# Substitutions in a minibinder against ribosome hibernation promoting factor

The target is ribosome hibernation promoting factor from Hippea, a member of a protein family that helps bacteria keep idle ribosomes inactive. The binder is a helical miniprotein of 81 residues.

Target sequence: MKITISAKNTELTPAIKGYVEKKIGRLQRKIDGATTADVVLSVEKYRHIADVKLNIEGEIIKATESSKDMYSSIDLVYEVLEKQIEKMKDKLYKSKRRASQAEQYQYEAGEREPVVVEEEFIPKPLTVEEAIMKLNEEDKHFVVFNNSENGKVCVIYKKKNGDYGYIVTR

Starting binder: MSINRERADERLEKARELAGESGEEAQEFVEAYEKIIEYTDDGEKLKEAIEYAYYYYITPGEDSREIAKELLEELAEKADQ

A model of the two together, with the target as the first chain:
């Protein structure tokens, strides 16, 4: 994959460039064919914007995402592009097959009844930064912890836009 | 650049604590990070390493975490040279 990166109102650092090249380059795993990517990174106040245009042998796929940091914006745009690539493939596959039977196995996505699972509370005090590390490390939706910095029970969770939500109890 | 080194050292201490709970992959990341901060005097390389370490731990995505680790390991190889 040939990747062209430009920046507007922000610096294209080696870290950001390296991350874009590897993250966007991984889309090639899902694409059969010569692909180019034009990436424009910009910042508006505190919004970090990633704009990506893919050309897959003449087919154009575009996405733009923004968040509070550039790495998260690149991840968000990757997710959108990945879904668009899959939809593009499904259209071609569906057109060639001309049969609805090919969709049967895709309906096997399991629906399970939710259950209540009791989970352990970690009594060791943590800083907010340590709680964020645990949140990401254990792939959890949220972490309840004793905050060593204020002595209170707190909750840290990840918002859909990549920000962290932080709740301090009384 | 002493501020960047101080931040890098603090990040390493926290990463080691969490890696003890996370298994082999996290320990490999910590080793690469430690190699960079011990052997480089280049403030820009320290800033780059701090960014990869930060994103390694905050990203929700396994794929993104692997990328941050790969970039850090590549940076560590350059620091040996």
């Amino acid at each position: 994959m040939k990747i062209t990166i430009s920046a507007k109102n922000t610096e294209l650092t080696p870290a950001i460039k390296g991350y874009v090249e590897k993250k966007i380059g991984r889309l090639q795993r899902k694409i059969d064919g010569a692909t180019t990517a034009d990436v424009v990174l910009s910042v508006e106040k505190y919004r970090h914007i990633a704009d990506v245009k893919l050309n897959i042998e003449g087919e154009i796929i575009k996405a733009t995402e923004s968040s509070k940091d550039m790495y998260s914006s690149i991840d968000l745009v990757y997710e959108v592009l990945e879904k668009q690539i899959e939809k593009m493939k499904d259209k071609l596959y569906k057109s060639k097959r001309r049969a609805s039977q090919a969709e049967q196995y895709q309906y096997e996505a399991g629906e399970r009844e939710p259950v209540v699972v009791e989970e352990e509370f970690i009594p060791k005090p943590l800083t907010v930064e340590e709680a964020i590390m645990k949140l990401n490390e254990e792939d959890k939706h949220f972490v309840v912890f004793n905050n060593s910095e204020n002595g209170k029970v707190c909750v840290i969770y990840k918002k859909k836009n990549g920000d962290y939500g932080y709740i301090v109890t009384r | 650049m002493s501020i960047n080194r101080e931040r890098a050292d603090e990040r390493l201490e926290k990463a080691r604590e969490l890696a003890g709970e996370s298994g082999e992959e996290a320990q490999e990341f910590v080793e690469a990070y430690e190699k960079i901060i011990e052997y480089t005097d280049d403030g820009e390389k320290l800033k780059e390493a701090i960014e990869y370490a930060y994103y390694y731990y905050i990203t929700p995505g396994e794929d993104s975490r692997e990328i941050a680790k790969e970039l850090l390991e590549e940076l560590a190889e350059k620091a040996d040279q």

Nothing here rests on measurement; every structure and every effect on binding is predicted.

The target's site is mostly helical. One side offers P14, A15, G18 and Y19, followed by the basic K22, K23 and R26, and the other offers Y71, S72 and D75. The binder meets it with helix 3 (E48, E51, Y52, Y55) and helix 4 (S64, E66, I67, E70, L71, E74).

Substitutions are always in the binder. Each variant is built on and compared with the best design so far, called the reference.

## 1. K45I+I67V

I'd call K45I+I67V a predicted winner for binding, and it becomes the reference. The smaller valine still rests against target Y19, K22 and R26 but lets go of K23, while binder Y55 gains a hydrogen bond to the backbone of target S72. Position 45 has no lasting target contact either way, and neither substitution can be credited alone.

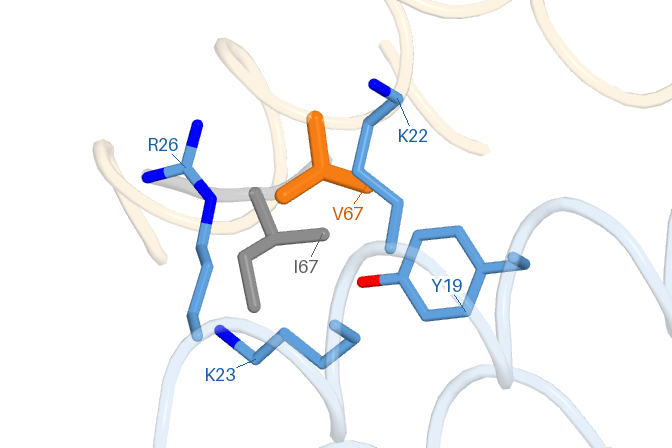
I67V beside target Y19, K22, K23 and R26, with the old side chain gray, the new one orange and target residues blue. Here and below, any dashes link polar atoms that lie close in one sampled model; a bond that most other predictions lack is treated as absent in the text.

## 2. Y52Q+S64G+E70L+L71F

Y52Q+S64G+E70L+L71F is predicted to render the binder far less potent than the reference. No reliable bound structure emerges, so only the old contacts offer clues. Glycine lacks the hydroxyl that bonds to target Y19, K23 and D75, and leucine cannot keep the salt bridge to target R26.

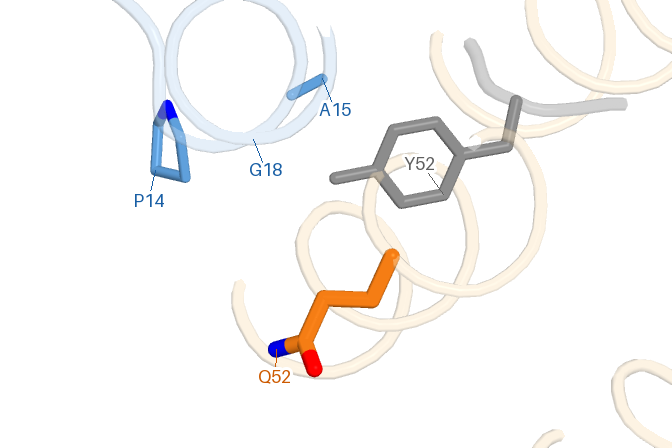
Y52Q laid onto the earlier pose, near target P14, A15 and G18.

## 3. T59S+E66D

T59S+E66D versus the reference: weaker in the prediction. Serine gives up threonine's faint contact with target D75, while the shorter aspartate keeps the salt bridge to target R26. These small changes do not readily explain the loss.

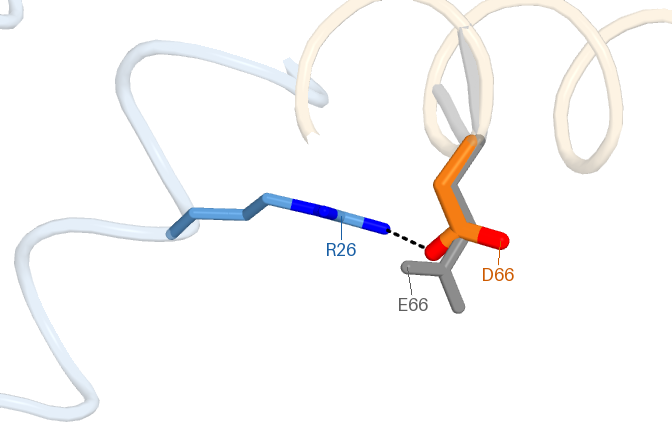
E66D beside target R26.

## 4. G20K+G61K+E66D+D80E

After G20K+G61K+E66D+D80E, the binder is expected to gain affinity, and all four are carried forward. In a binder loop, lysine 61 supplies a positive charge that pairs with target E79. Binder D66 now only grazes target R26, and positions 20 and 80 stay off the interface. The new salt bridge is the likeliest cause, though it is not tested alone.

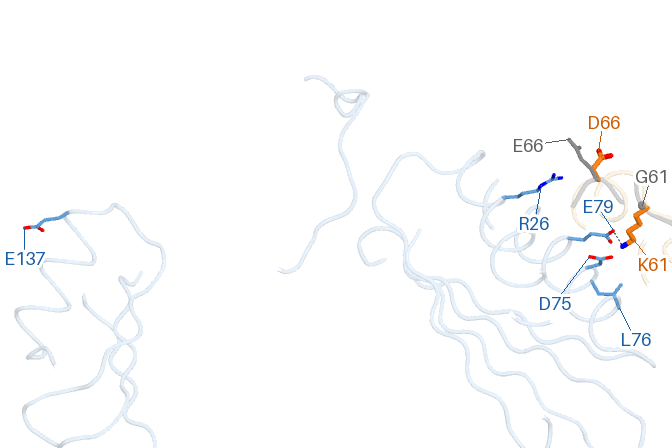
G61K and E66D, with target residues including R26, D75 and E79.

## 5. S64V

The S64V variant shows greatly reduced predicted binding. Serine's hydroxyl bonds to target Y19, K23 and D75, whereas with valine the complex cannot be modelled reliably. A branched, nonpolar side chain probably crowds these polar groups while leaving them without a partner.

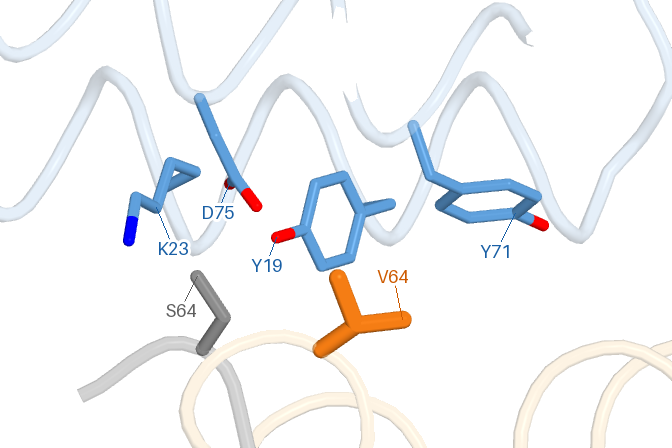
S64V among target Y19, K23, Y71 and D75.

## 6. E51D+V67I+E70K+E74I

The computed binding outcome for E51D+V67I+E70K+E74I is a large loss, with no trustworthy placement of the binder. In the reference, binder E70 and E74 pair with target R26 and K22, and binder E51 bonds to target Y71. Removing two acids and putting a lysine opposite the basic patch plausibly turns attraction into repulsion.

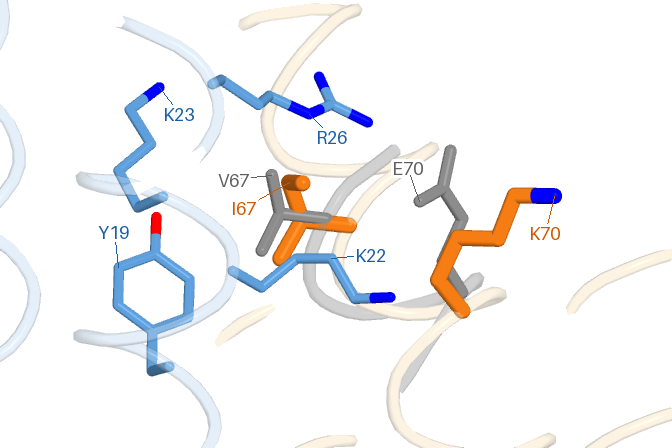
V67I and E70K laid onto the earlier pose, with target Y19, K22, K23 and R26.

## 7. Y52F+E70I

I'd call Y52F+E70I a heavy loser for predicted binding. Phenylalanine still sits against target A15, but position 70 trades its salt bridge with target R26 for packing against K22. The binder shifts, and its Y55 loses contact with target S72. The missing charge pair is a reasonable suspect.

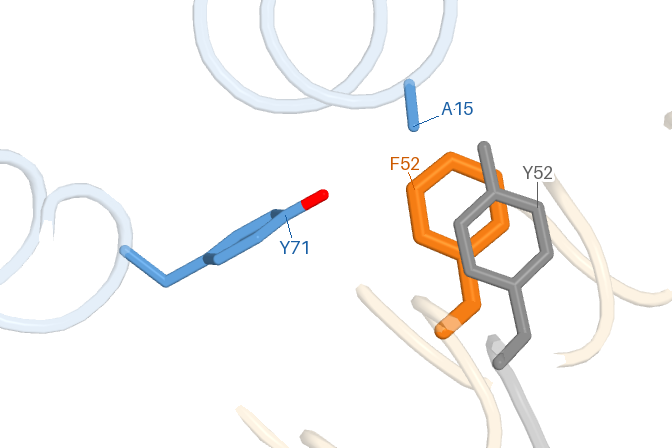
Y52F near target A15 and Y71, with the old binder laid onto the new pose.

## 8. R11Y+E48Q+I58K+D66E

R11Y+E48Q+I58K+D66E leaves the modelled binder about as potent as the reference, which stays. Glutamine keeps the packing against target P14 and A15, and position 11 is off the interface. Binder K58 and E66 form salt bridges with target D69 and R26, but binder D63 loses its own bridge to that arginine, so gains and losses may cancel.

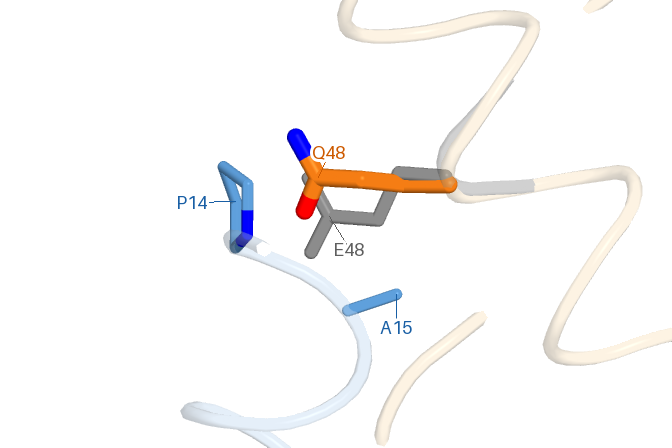
E48Q beside target P14 and A15.

## 9. R7I

R7I versus the reference: roughly equivalent in predicted binding, and not kept. Neither side chain engages the target from this position in helix 1.

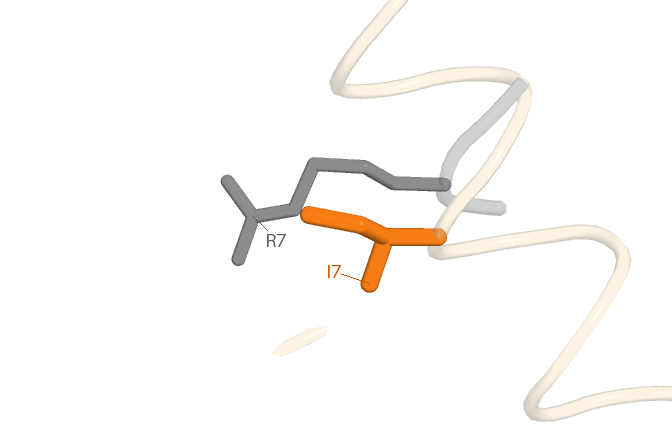
R7I, with no target residue near enough to draw.

## 10. E48Q+Y55R+I58T+T59P

After E48Q+Y55R+I58T+T59P, expected affinity falls steeply and the bound arrangement is uncertain. Binder Y55 normally nestles against target Y19, Y71, S72 and D75, hydrogen bonding to the last. Arginine probably cannot fill the ring's place, and proline may distort the following loop.

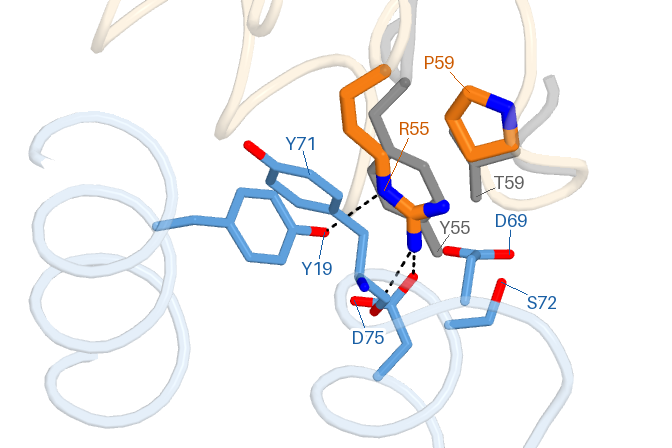
Y55R and T59P with target Y19, D69, Y71, S72 and D75.

## 11. F29A+E48Q+Y52W+I58K

The F29A+E48Q+Y52W+I58K variant shows improved predicted binding and becomes the reference. Where tyrosine touches only target A15, the larger tryptophan also reaches target Y71 and hydrogen bonds to the A15 backbone. Binder K58 pairs with target D69, while binder Q48 preserves the old packing.

Variant 8 also contains E48Q and I58K without a net gain, which points toward Y52W. However, the accompanying substitutions differ, and F29A could act through the fold without touching the target.

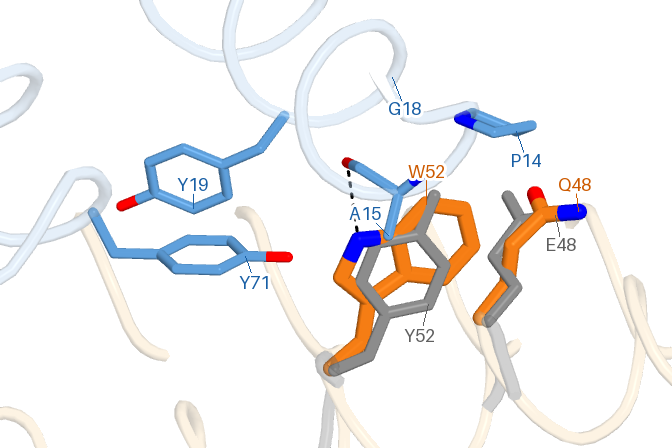
Y52W and E48Q with target P14, A15, G18, Y19 and Y71.

## 12. Y55F+D63Q+S64L+E70W

Against the reference, the predicted outcome for Y55F+D63Q+S64L+E70W is a severe loss of binding. No dependable complex results. The substitutions remove two hydroxyls that bond to target D75 and two acids that pair with target R26, so much of the polar network is probably gone.

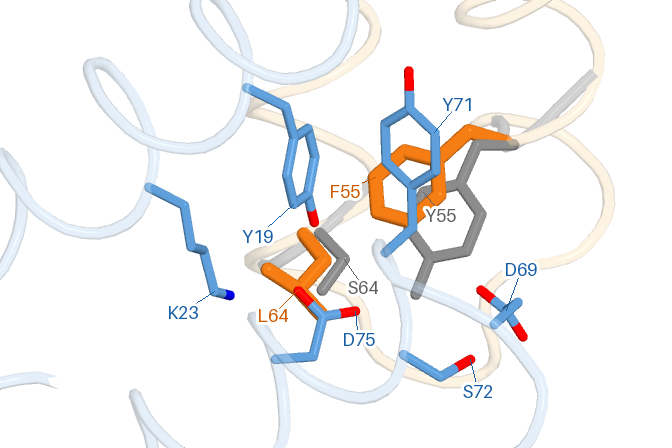
Y55F and S64L laid onto the earlier pose, with target residues including Y19, K23 and D75.

## 13. V67Y

I'd call V67Y a loser for modelled binding by a wide margin. Valine fits among target Y19, K22, K23 and R26, but with tyrosine the binder finds no convincing position. The space accepts isoleucine in the starting design, yet seems too tight for this ring.

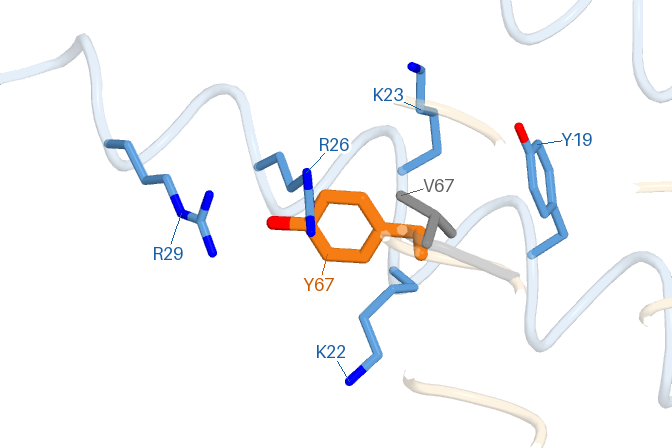
V67Y laid onto the earlier pose, with target Y19, K22, K23, R26 and R29.

## 14. Y55N

Y55N is expected to render the binder much less potent, and its placement becomes unreliable. Asparagine can form hydrogen bonds, but is probably too small to span target Y19, Y71 and D75 as tyrosine does.

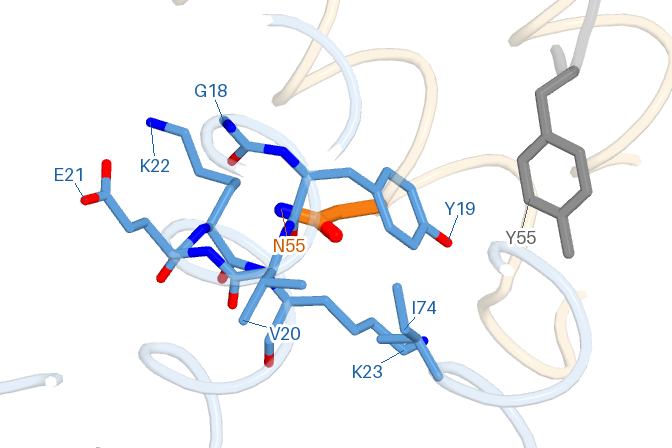
Y55N laid onto the earlier pose, with target residues including Y19, K23 and I74.

## 15. W52F+K58E+E70G+L71F

W52F+K58E+E70G+L71F versus the reference: far weaker as computed, with no well-defined complex. Phenylalanine 52 cannot donate a hydrogen bond to target A15, glutamate would face the acidic target D69, and glycine drops the bridge to target R26. Phenylalanine 71 may also be too bulky against target G18. Any of these could contribute.

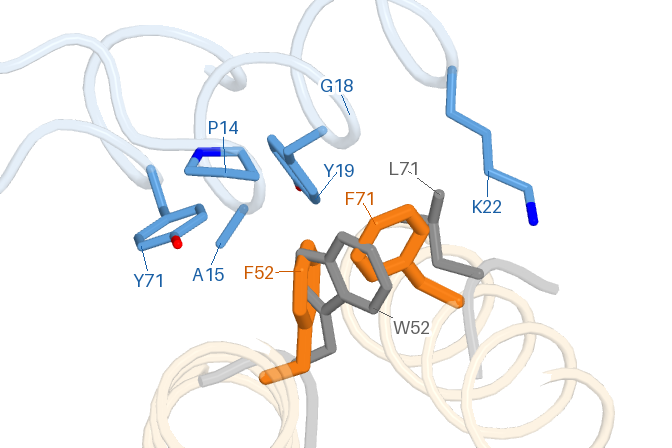
W52F and L71F with target P14, A15, G18, Y19, K22 and Y71.

## 16. E44K+Q48N

After E44K+Q48N, the binder shows a large predicted loss in affinity. Both positions lose touch with target P14, although asparagine bonds to the backbone of target A15. The binder shifts, breaking its D63 salt bridge to target R26 and its S64 bond to target Y19. One new local bond apparently cannot repay the disruption elsewhere.

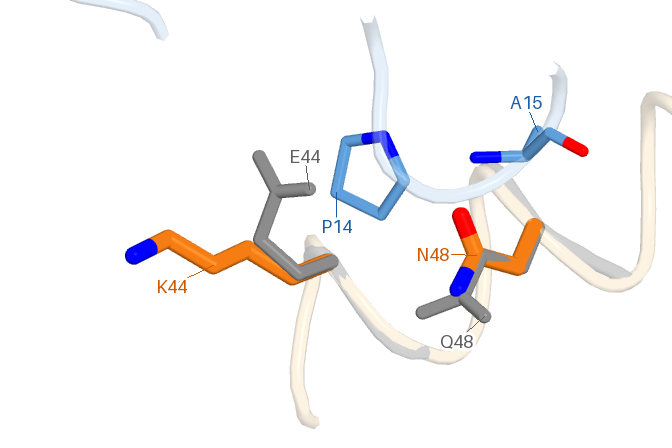
Q48N and E44K near target P14 and A15, with the old binder laid onto the new pose.

## 17. A53I

The A53I variant shows improved computed binding and becomes the reference. Neither residue makes a lasting target contact, so the contacts do not explain the gain. Isoleucine might pack better within the binder and steady helix 3.

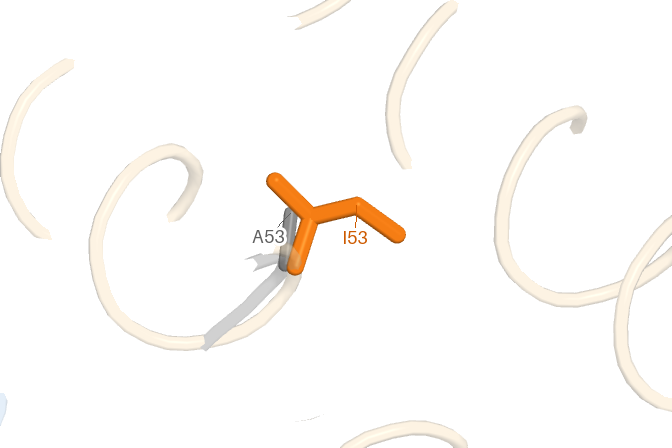
A53I with the old binder laid onto the new pose and no target residue near enough to draw.

## 18. E44D+D63N+D66E+L71Y

The predicted binding outcome for E44D+D63N+D66E+L71Y is a large loss, and the model cannot settle on a complex. Asparagine lacks the charge that ties binder D63 to target K23 and R26. Tyrosine may overfill leucine's place against target G18, Y19 and K22.

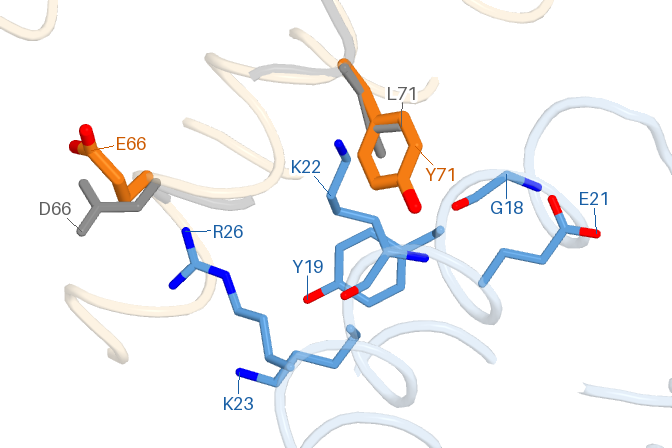
L71Y and D66E laid onto the earlier pose, with target residues including G18, Y19, K22 and R26.

## What this target wants from a binder

Variant 17 is the best design, predicted to bind far better than the start. It carries G20K+F29A+K45I+E48Q+Y52W+A53I+I58K+G61K+E66D+I67V+D80E.

Final binder: MSINRERADERLEKARELAKESGEEAQEAVEAYEKIIEYTDDGEILKQAIEWIYYYYKTPKEDSRDVAKELLEELAEKAEQ

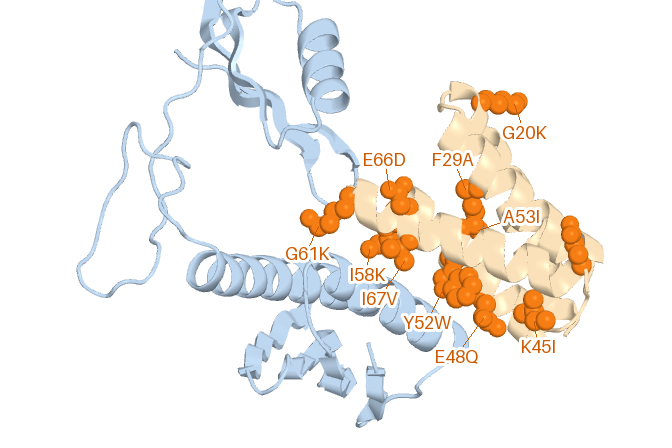
The final complex, with the target pale blue, the binder pale orange and side chains that differ from the start as orange spheres.

The predictions favor a closely fitted center on the binder: tyrosine at 55 for packing and hydrogen bonding, serine at 64 among target Y19, K23 and D75, and a compact aliphatic residue at 67. Single substitutions show that each position is sensitive. Binder W52 and L71 cover the target surface around A15 and G18, with E44, Q48 and E51 alongside, though their support comes only from combined changes. Away from the contacts, isoleucine is favored over alanine at 53.

Around this center, the predictions favor complementary charges. Binder D63, E70 and E74 face the target's basic patch of K22, K23 and R26, while binder K58 and K61 reach target D69 and E79.

They argue against a nonpolar residue at binder position 64, a large ring at 67 or losing the tyrosine at 55. Every variant that removes binder E70 or puts an aromatic residue at 71 also fares far worse, although neither change is tested alone.